The starting design is a 77-residue minibinder that lies along an exposed strand of its target, a bacterial thioesterase domain-containing protein. All structures and binding outcomes described here are computed from modelled interfaces, and none is measured.

Target sequence: MTMEKRIYYHDTDAGGVVYYANYLKYLEEARTEFLEKRKLSVKSFHERGMLYAVRKCTVTYKSPARYGDILLCDAQLQAVTAAQLIFKQHIHEKHTGRLLVEAEVTLVSLNKDFKPTQIPDDLKEKLLAKP

Starting binder sequence: MLEELFMELLSKLLKKYAKPGKPVTIGFPFPDPDDDDDDPDYYKNMKLDVKFPEDVNDEKVAKELNEAFKKFIKENQ

Co-folded model of the target and the binder:
Amino acid sequence: MTMEKRIYYHDTDAGGVVYYANYLKYLEEARTEFLEKRKLSVKSFHERGMLYAVRKCTVTYKSPARYGDILLCDAQLQAVTAAQLIFKQHIHEKHTGRLLVEAEVTLVSLNKDFKPTQIPDDLKEKLLAKP
Amino acid sequence: MLEELFMELLSKLLKKYAKPGKPVTIGFPFPDPDDDDDDPDYYKNMKLDVKFPEDVNDEKVAKELNEAFKKFIKENQ
């Protein structure tokens, strides 16, 4: 399942091309949808004293999106380590199927003091389960 | 907003130096759980590490980007 994102004028520069950093926002929104389908949220992590932050993002820009495009943004969990989540993500243009962006995103689990904290086993099971 | 300034500067850097089909790596200043060395002052040294497929020497834009990032983080604490 993928998230749809319509591109509005404010997403684009003067040439009508999506600002390259805006793709990071769309990737984050797709990860949020991935989590919510598993009944996980920023709020539910916070109630357990946990924060997730992007530690590293590797992004490959293949083709630009433009005003009026509809993007299909996905998120696939590739690995769960003791304290990290590793996502593989793609953004396609809906009409053509063209691949626009490919990314690998590493999130680190942090406590309230911003130090790495172990991901509980019950949470790992939910993350790896089918929604 | 400072978030908009940061995102615009990051977009400028990415558009100028990213190459189609080649990865760009953005390292955020959060602890690596595999590194035993903690930096108790990480807020003071918050710096993005952006790696392009080729060596890039645009120190002016990179400096501006990191200054905008530090202001954004400080004001949203």
């Amino acid at each position: 399942m993928t998230m749809e994102k319509r591109i509005y004028y404010h997403d684009t520069d003067a040439g009508g091309v999506v600002y390259y950093a805006n793709y990071l926002k769309y990737l984050e929104e797709a990860r949020t949808e991935f989590l919510e389908k598993r009944k996980l949220s920023v709020k539910s992590f916070h109630e357990r004293g946990m924060l997730y932050a992007v530690r590293k993002c590797t992004v490959t820009y293949k083709s630009p999106a433009r005003y009026g495009d509809i993007l299909l943004c996905d998120a696939q969990l590739q690995a769960v380590t003791a304290a990290q989540l590793i996502f593989k993500q793609h953004i396609h243009e809906k009409h053509t199927g063209r691949l626009l962006v490919e990314a690998e995103v590493t999130l680190v689990s942090l406590n309230k003091d911003f130090k790495p904290t172990q991901i509980p086993d019950d949470l790992k099971e939910k993350l790896l389960a089918k929604p | 907003m400072l978030e908009e300034l940061f995102m615009e500067l990051l977009s400028k850097l990415l558009k100028k130096y990213a190459k189609p089909g080649k990865p760009v790596t953005i390292g955020f200043p959060f602890p690596d759980p595999d590194d035993d060395d903690d930096d108790p002052d990480y807020y003071k040294n918050m710096k993005l590490d952006v790696k392009f497929p080729e060596d890039v020497n645009d120190e002016k834009v990179a400096k501006e980007l990191n200054e905008a990032f530090k202001k954004f983080i400080k004001e949203n604490q």

The binder's Gly21, Val24, Ile26 and Phe28 pair backbone to backbone with the target's Tyr61, Val59, Cys57 and Arg55. On one side of this pairing, the binder's first helix leans against the target helix bearing Tyr20, Ala21 and Lys25. On the other, the binder loop from Phe30 to Pro33 covers the target's Val108, Leu110 and Pro116, while the second helix reaches target Phe114. Every substitution below is in the binder.

Trial 1 changes Leu14 to Tyr, Thr25 to Leu, Phe30 to Trp and Asp38 to Glu. Leu14 rests against target Tyr20, Ala21 and Tyr61, Thr25 hydrogen-bonds to target Thr58, Phe30 covers target Ala53 and Leu110, and Asp38 grazes target Lys115. Computed binding goes down sharply, and the variant cannot be placed reliably. Larger rings may crowd the interface, though no single substitution can be blamed.

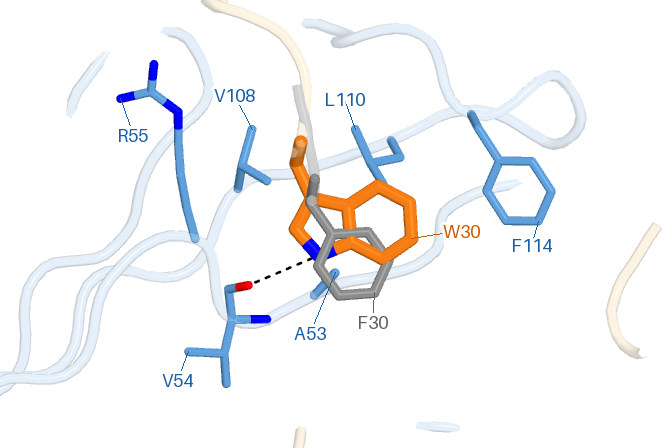
Phe30 to Trp beside target Ala53, Leu110 and Phe114, with the old side chain gray, the new one orange and target residues blue. Each close-up shows one of several predicted models, with close polar atoms joined by dashes; the text follows the consensus of the predictions, so the two can differ.

Trial 2, again from the starting design, changes Met7 to Tyr where the first helix meets target Ala21 and Lys25. The substitution is expected to enhance affinity and is carried forward. Tyrosine keeps the same partners, so the benefit may come from a broader, stiffer surface against the alanine and the lysine's carbon chain.

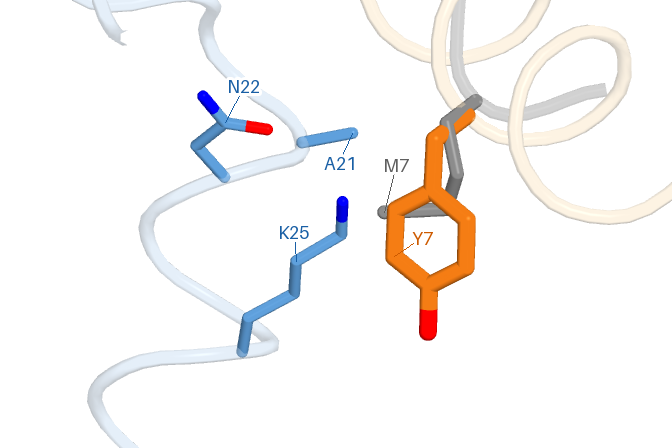
Met7 to Tyr near target Ala21, Asn22 and Lys25.

Trial 3 combines Ser11 to Glu, Leu14 to Ile, Lys19 to Leu and Phe28 to Met. Ser11 hydrogen-bonds to the backbone of target Ala21, a residue Leu14 also touches. In the loops, Lys19 brushes target Tyr61 and Phe28 lies against target Val54 and Arg55. The set is predicted to be harmful. Glu11 and Met28 preserve the hydrogen bonds to the target backbone, but Ile14 and Leu10 lose touch with target Ala21, which suggests looser helix packing.

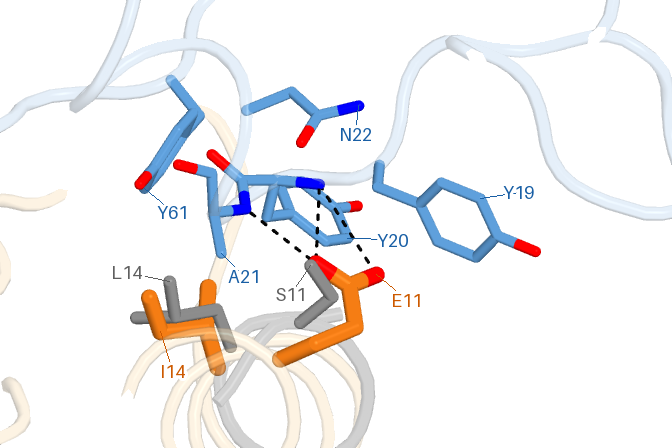
Ser11 to Glu and Leu14 to Ile, with target Tyr19, Tyr20, Ala21 and Tyr61.

Trial 4 changes Leu10 to Glu at a first-helix position facing target Ala21. Computed binding goes down. The glutamate lies against target Leu24, and the salt bridge from binder Lys15 to target Asp13 disappears. A charged group is probably costly to shield from water on this nonpolar surface.

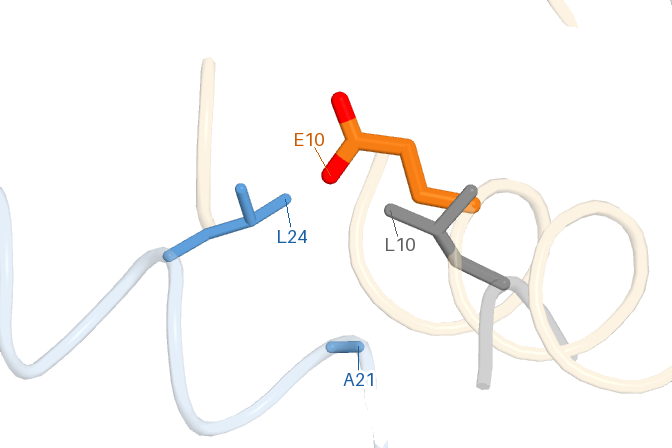
Leu10 to Glu beside target Ala21 and Leu24.

Trial 5 changes Ser11 to Trp, Lys15 to Arg, Val24 to Tyr and Phe30 to Asp. The original residues meet, respectively, the target's Tyr19 and Ala21, its Asp13, its Val59 backbone, and its Ala53 and Leu110. This combination is expected to reduce affinity greatly. No dependable binding arrangement emerges, perhaps because of bulk in the serine's small space or charge on the patch that phenylalanine covered.

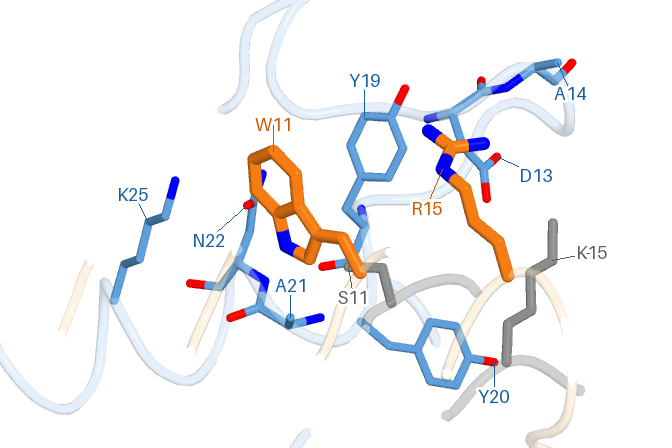
Ser11 to Trp and Lys15 to Arg, laid onto the earlier pose near target Asp13, Tyr19 and Tyr20.

Trial 6 changes Glu3 to Asn in the first helix and Asp37 to Pro in the long loop. Neither original residue has a lasting contact with the target. The pair is expected to help, and joins Tyr7 in the best design so far. The new residues also lack steady partners, so direct contacts do not explain the gain.

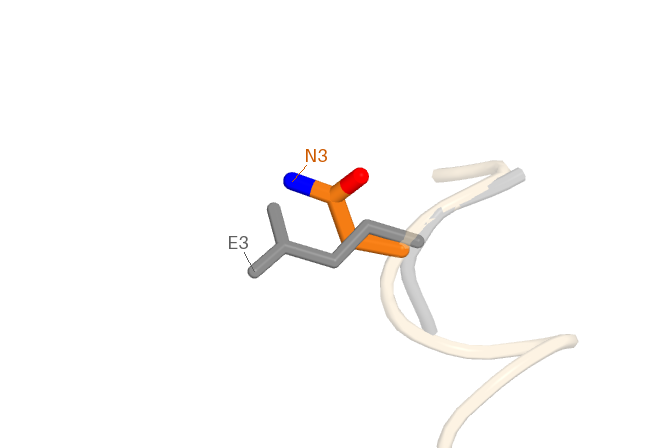
Glu3 to Asn, with no target residue close enough to be drawn.

Trial 7 changes Leu10 to Met, Lys22 to Glu, Val24 to Leu and Pro33 to Leu. Leu10 touches target Ala21, Lys22 skims target Val59 and Thr60, and Val24 pairs with the target Val59 backbone. Pro33 sits among target Ala83, Gln84, Val108 and Pro116. Computed binding goes up, and all four substitutions are carried forward.

The binder shifts, bringing Met10 against target Leu24 and Val59, and Leu33 against target Ala82, Pro116 and Gln118. The first helix gives up contacts around target Tyr19 and Ala21, while its Leu2, Asn3 and Phe6 engage target Ala53 and Val54. The longer nonpolar side chains may favor this new seating, but their separate contributions are unknown.

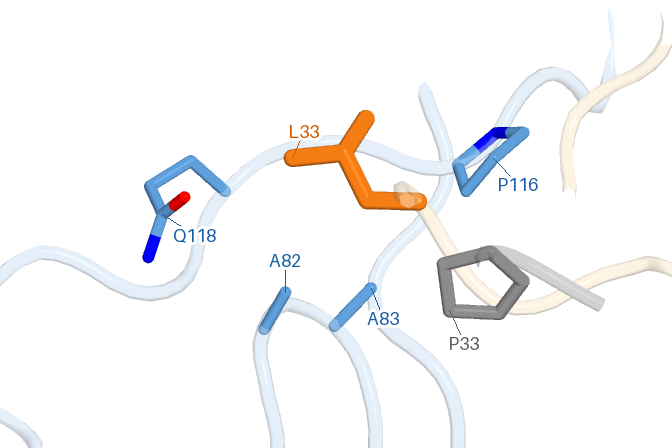
Pro33 to Leu near target Ala82, Ala83, Pro116 and Gln118, with the old binder laid onto the new pose.

Trial 8 changes Phe28 to Asn and Asp36 to Asn. Phe28 lies along target Arg55, while Asp36 forms a salt bridge with target Lys115 and touches target Pro116. The pair is predicted to be very harmful. Asn28 keeps the backbone pairing and adds a hydrogen bond to target Val54, but Asn36 disengages and binder Asp32 loses its bonds to target Thr81 and Ala83. The loop's rearrangement may outweigh the contacts gained.

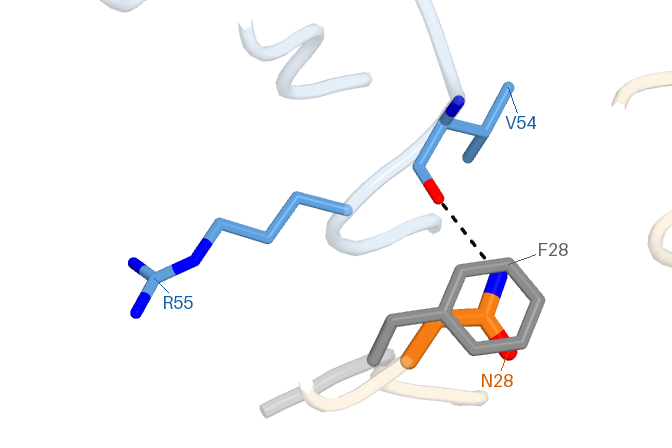
Phe28 to Asn beside target Val54 and Arg55.

Trial 9 changes only Asp36 to Leu, replacing the loop's charged partner for target Lys115. Computed binding stays about the same, and the substitution is not kept. Leucine just grazes target Pro116, suggesting that the salt bridge adds little, as is common where water competes for both charges.

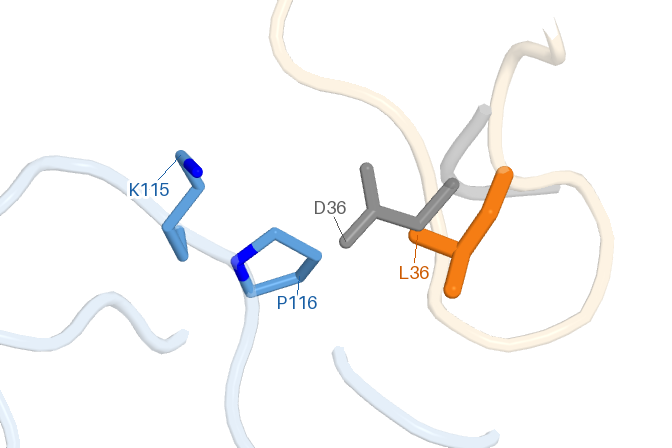
Asp36 to Leu near target Lys115 and Pro116.

Trial 10 changes Ala18 to Gly, removing a methyl group that touches target Tyr20 from the loop after the first helix. This is predicted to be harmless but no improvement, so alanine stays. Glycine retains only a faint contact with the tyrosine, which implies that the methyl contributes little.

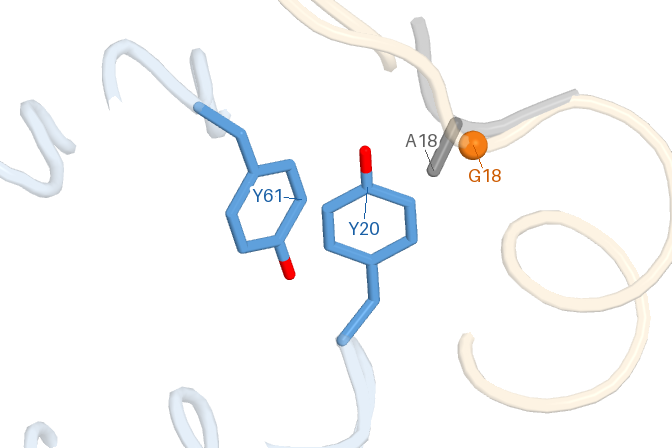
Ala18 to Gly with target Tyr20 and Tyr61.

Trial 11 changes Ala18 to Met, Gly21 to Ala, Tyr43 to Phe and Ile73 to Val. Their target partners beforehand are Tyr20, the Tyr61 backbone, Lys115 and Phe114, respectively, with Ile73 reaching from the third helix. The set is expected to hurt badly. Met18 additionally touches target Tyr61 and Phe43 meets target Phe114, while Asn3 loses its bond to target Val54 and Met10 leaves target Val59. Extra bulk in the short loop may unseat the first helix.

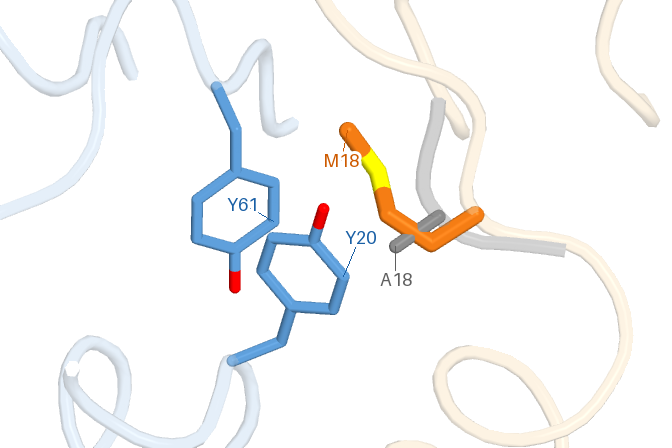
Ala18 to Met beside target Tyr20 and Tyr61.

Trial 12 changes Leu14 to Ile, Ala18 to Leu, Pro31 to Glu and Tyr43 to Met. Leu14 sits among target Tyr20, Leu24 and Tyr61, and the others touch target Tyr20, Pro116 and Lys115 in turn. Computed binding drops steeply. Ile14 keeps its partners, Leu18 adds target Tyr61, Met43 meets target Phe114, and Glu31 makes only glancing contact. Possible costs include the loss of proline's rigidity and isoleucine's poorer fit in a helix.

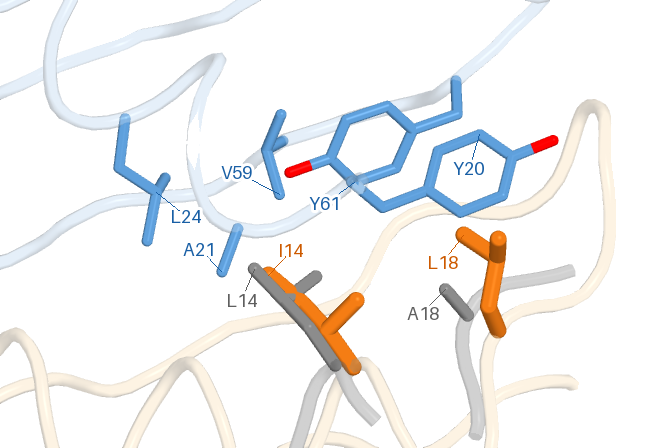
Leu14 to Ile and Ala18 to Leu among target Tyr20, Leu24, Val59 and Tyr61.

Trial 13 changes Phe72 to Arg, replacing a third-helix ring that rests on target Phe114. The substitution is expected to reduce affinity greatly. Arginine finds no stable partner, binder Phe30 also loses target Phe114, and Asp32 releases target Thr81 and Ala83. The ring appears to support an aromatic cluster that also positions the long loop.

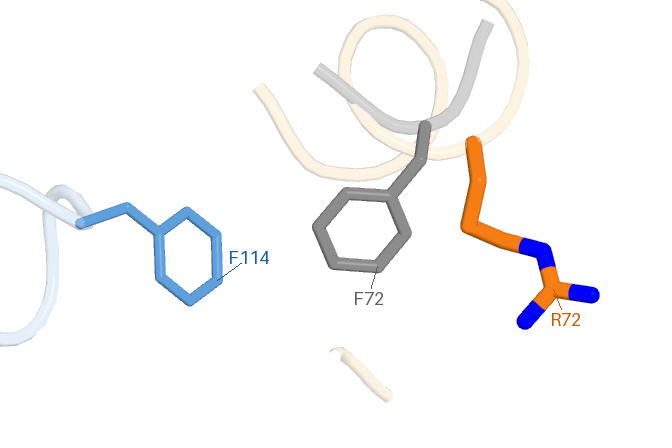
Phe72 to Arg beside target Phe114.

Trial 14 changes Asp36 to Phe at the loop position touching target Lys115 and Pro116. Computed binding is essentially unchanged, and aspartate is retained. The ring lies against both residues without a salt bridge. As with leucine, this suggests that the position needs no charge and gains little from nonpolar bulk.

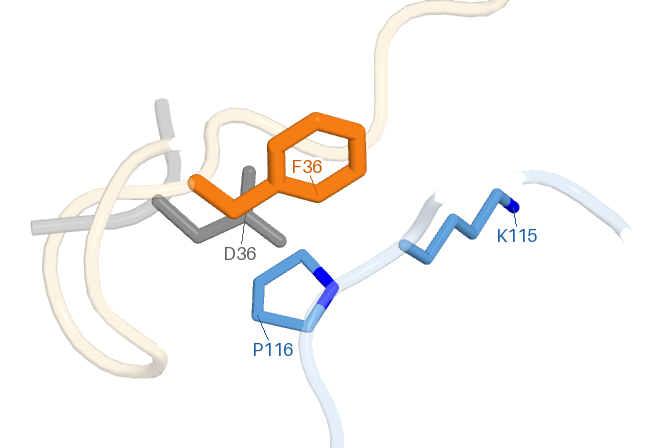
Asp36 to Phe with target Lys115 and Pro116.

Trial 15 changes Phe72 to Leu, putting a smaller nonpolar side chain in place of the ring against target Phe114. This is predicted to be strongly harmful. Like arginine, leucine holds no steady contact, and the same contacts of binder Phe30 and Asp32 vanish. Nonpolar character alone seems insufficient here, and the ring's reach or flat shape probably matters.

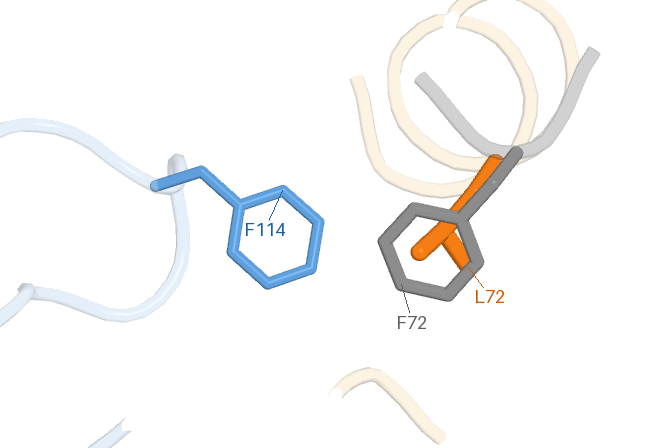
Phe72 to Leu near target Phe114.

Trial 16 changes Phe6 to Tyr, Met10 to Gln, Lys19 to Arg and Asn76 to Gln. Phe6 covers target Val54 and Cys57, and Met10 covers target Leu24 and Val59. Lys19 brushes target Tyr61, while Asn76 touches target Phe114. Computed binding goes down by a wide margin. Gln10 trades target Val59 for Cys57, and binder Asn3 and Tyr7 lose hydrogen bonds to target Val54 and Glu28. Added polarity on this helix face is a plausible cause, consistent with Leu10 to Glu.

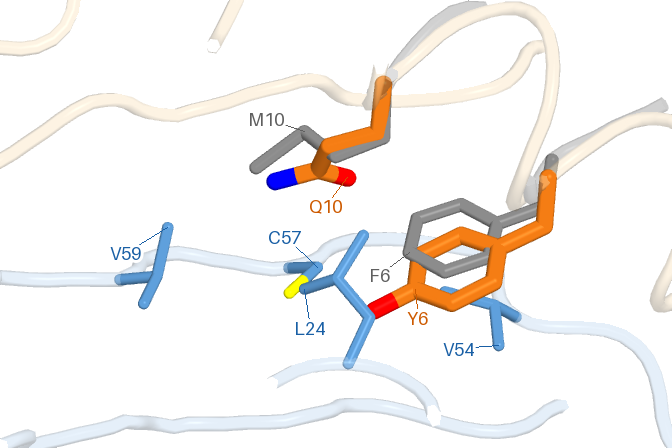
Phe6 to Tyr and Met10 to Gln against target Leu24, Val54, Cys57 and Val59.

Trial 17 changes Ile26 to Phe and returns Leu33 to Pro. Ile26 pairs with the backbone of target Cys57, and Leu33 touches target Ala82, Pro116 and Gln118. Together they are expected to hurt considerably. The strand pairing survives and proline settles by target Ala83, Gln84 and Pro116, but binder Leu2, Asn3 and Tyr7 all lose contacts. Either substitution could be disturbing the seating adopted in trial 7.

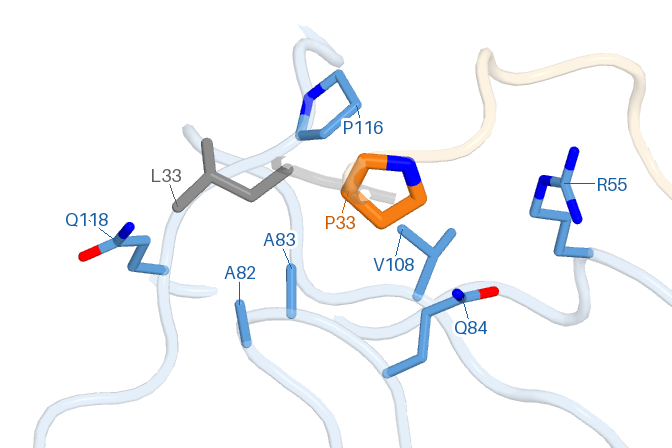
Leu33 to Pro among target Ala82, Ala83, Gln84, Pro116 and Gln118.

Trial 18 changes Leu2 to Phe, where the start of the first helix touches target Ala53 and Phe114. It is expected to reduce affinity. Of those partners the ring keeps only Phe114, which binder Phe30 now loses, and Asp32 releases target Thr81 and Ala83. Another ring may crowd the existing cluster.

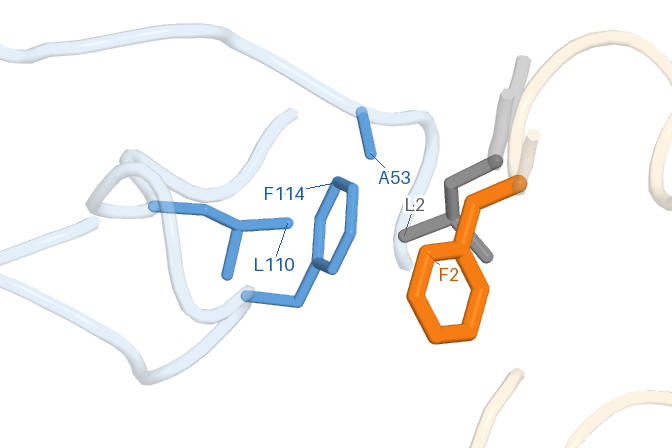
Leu2 to Phe near target Ala53, Leu110 and Phe114.

Trial 19 changes Phe6 to Leu, Gly21 to Gln, binder Leu24 to Tyr and Asp32 to Phe. Phe6 lies on target Val54 and Cys57, the next two pair with the target strand, and Asp32 hydrogen-bonds to target Thr81 and Ala83. Computed binding falls far below that of the best design so far. The variant's placement is too uncertain to assign contacts, although added bulk along the strand and loss of the aspartate's bonding group could both contribute.

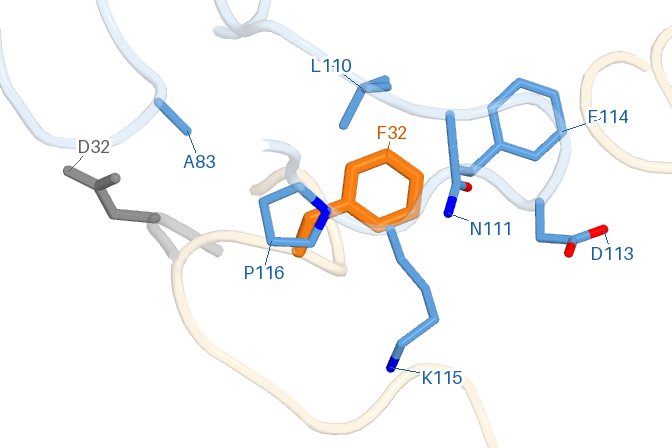
Asp32 to Phe, laid onto the earlier pose near target Ala83, Leu110, Phe114 and Pro116.

The overall best design comes from trial 7, and its computed binding is far above that of the start. It carries Glu3 to Asn, Met7 to Tyr, Leu10 to Met, Lys22 to Glu, Val24 to Leu, Pro33 to Leu and Asp37 to Pro, and its interface is predicted with confidence.

Final binder sequence: MLNELFYELMSKLLKKYAKPGEPLTIGFPFPDLDDDPDDPDYYKNMKLDVKFPEDVNDEKVAKELNEAFKKFIKENQ

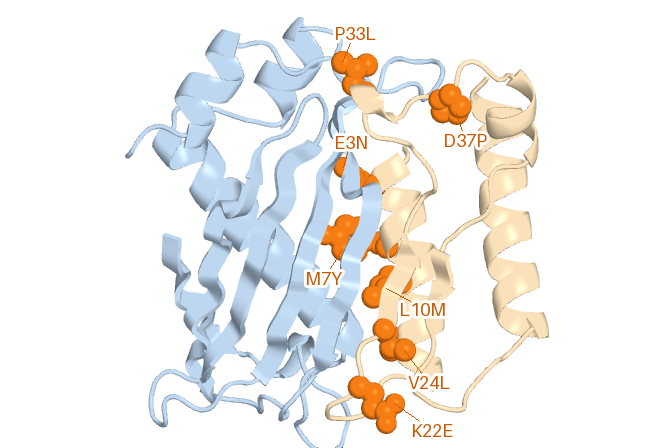
The whole final complex, with the target pale blue, the binder pale orange and side chains that differ from the start as orange spheres.

The predictions favor a binder that pairs its backbone with the target strand from Arg55 to Tyr61 and sets a largely nonpolar helix face beside it. Binder Leu2, Phe6, Met10 and Leu14 supply that face, while Asn3 hydrogen-bonds to the backbone of target Tyr52 and Val54. Tyr7, the only substitution predicted to help when made alone, ends up touching target Leu24 and hydrogen-bonding to target Glu28.

Around target Phe114, the predictions favor phenylalanine at binder position 72, with Phe30 contacting the same target ring. The favored loop places binder Leu33 by target Pro116 and lets Asp32 bond to target Thr81 and Ala83, bonds that several poorer variants lose. Binder position 36 tolerates leucine or phenylalanine, and position 18 tolerates glycine.

The clearest things to avoid in the binder are arginine or leucine at position 72, glutamate at 10 and phenylalanine at 2. The predictions also disfavor variants that replace Leu14, Phe28 or Phe30, enlarge Ala18 or Gly21, or put rings at strand positions 24 and 26, though those cautions rest on combined substitutions and are less certain.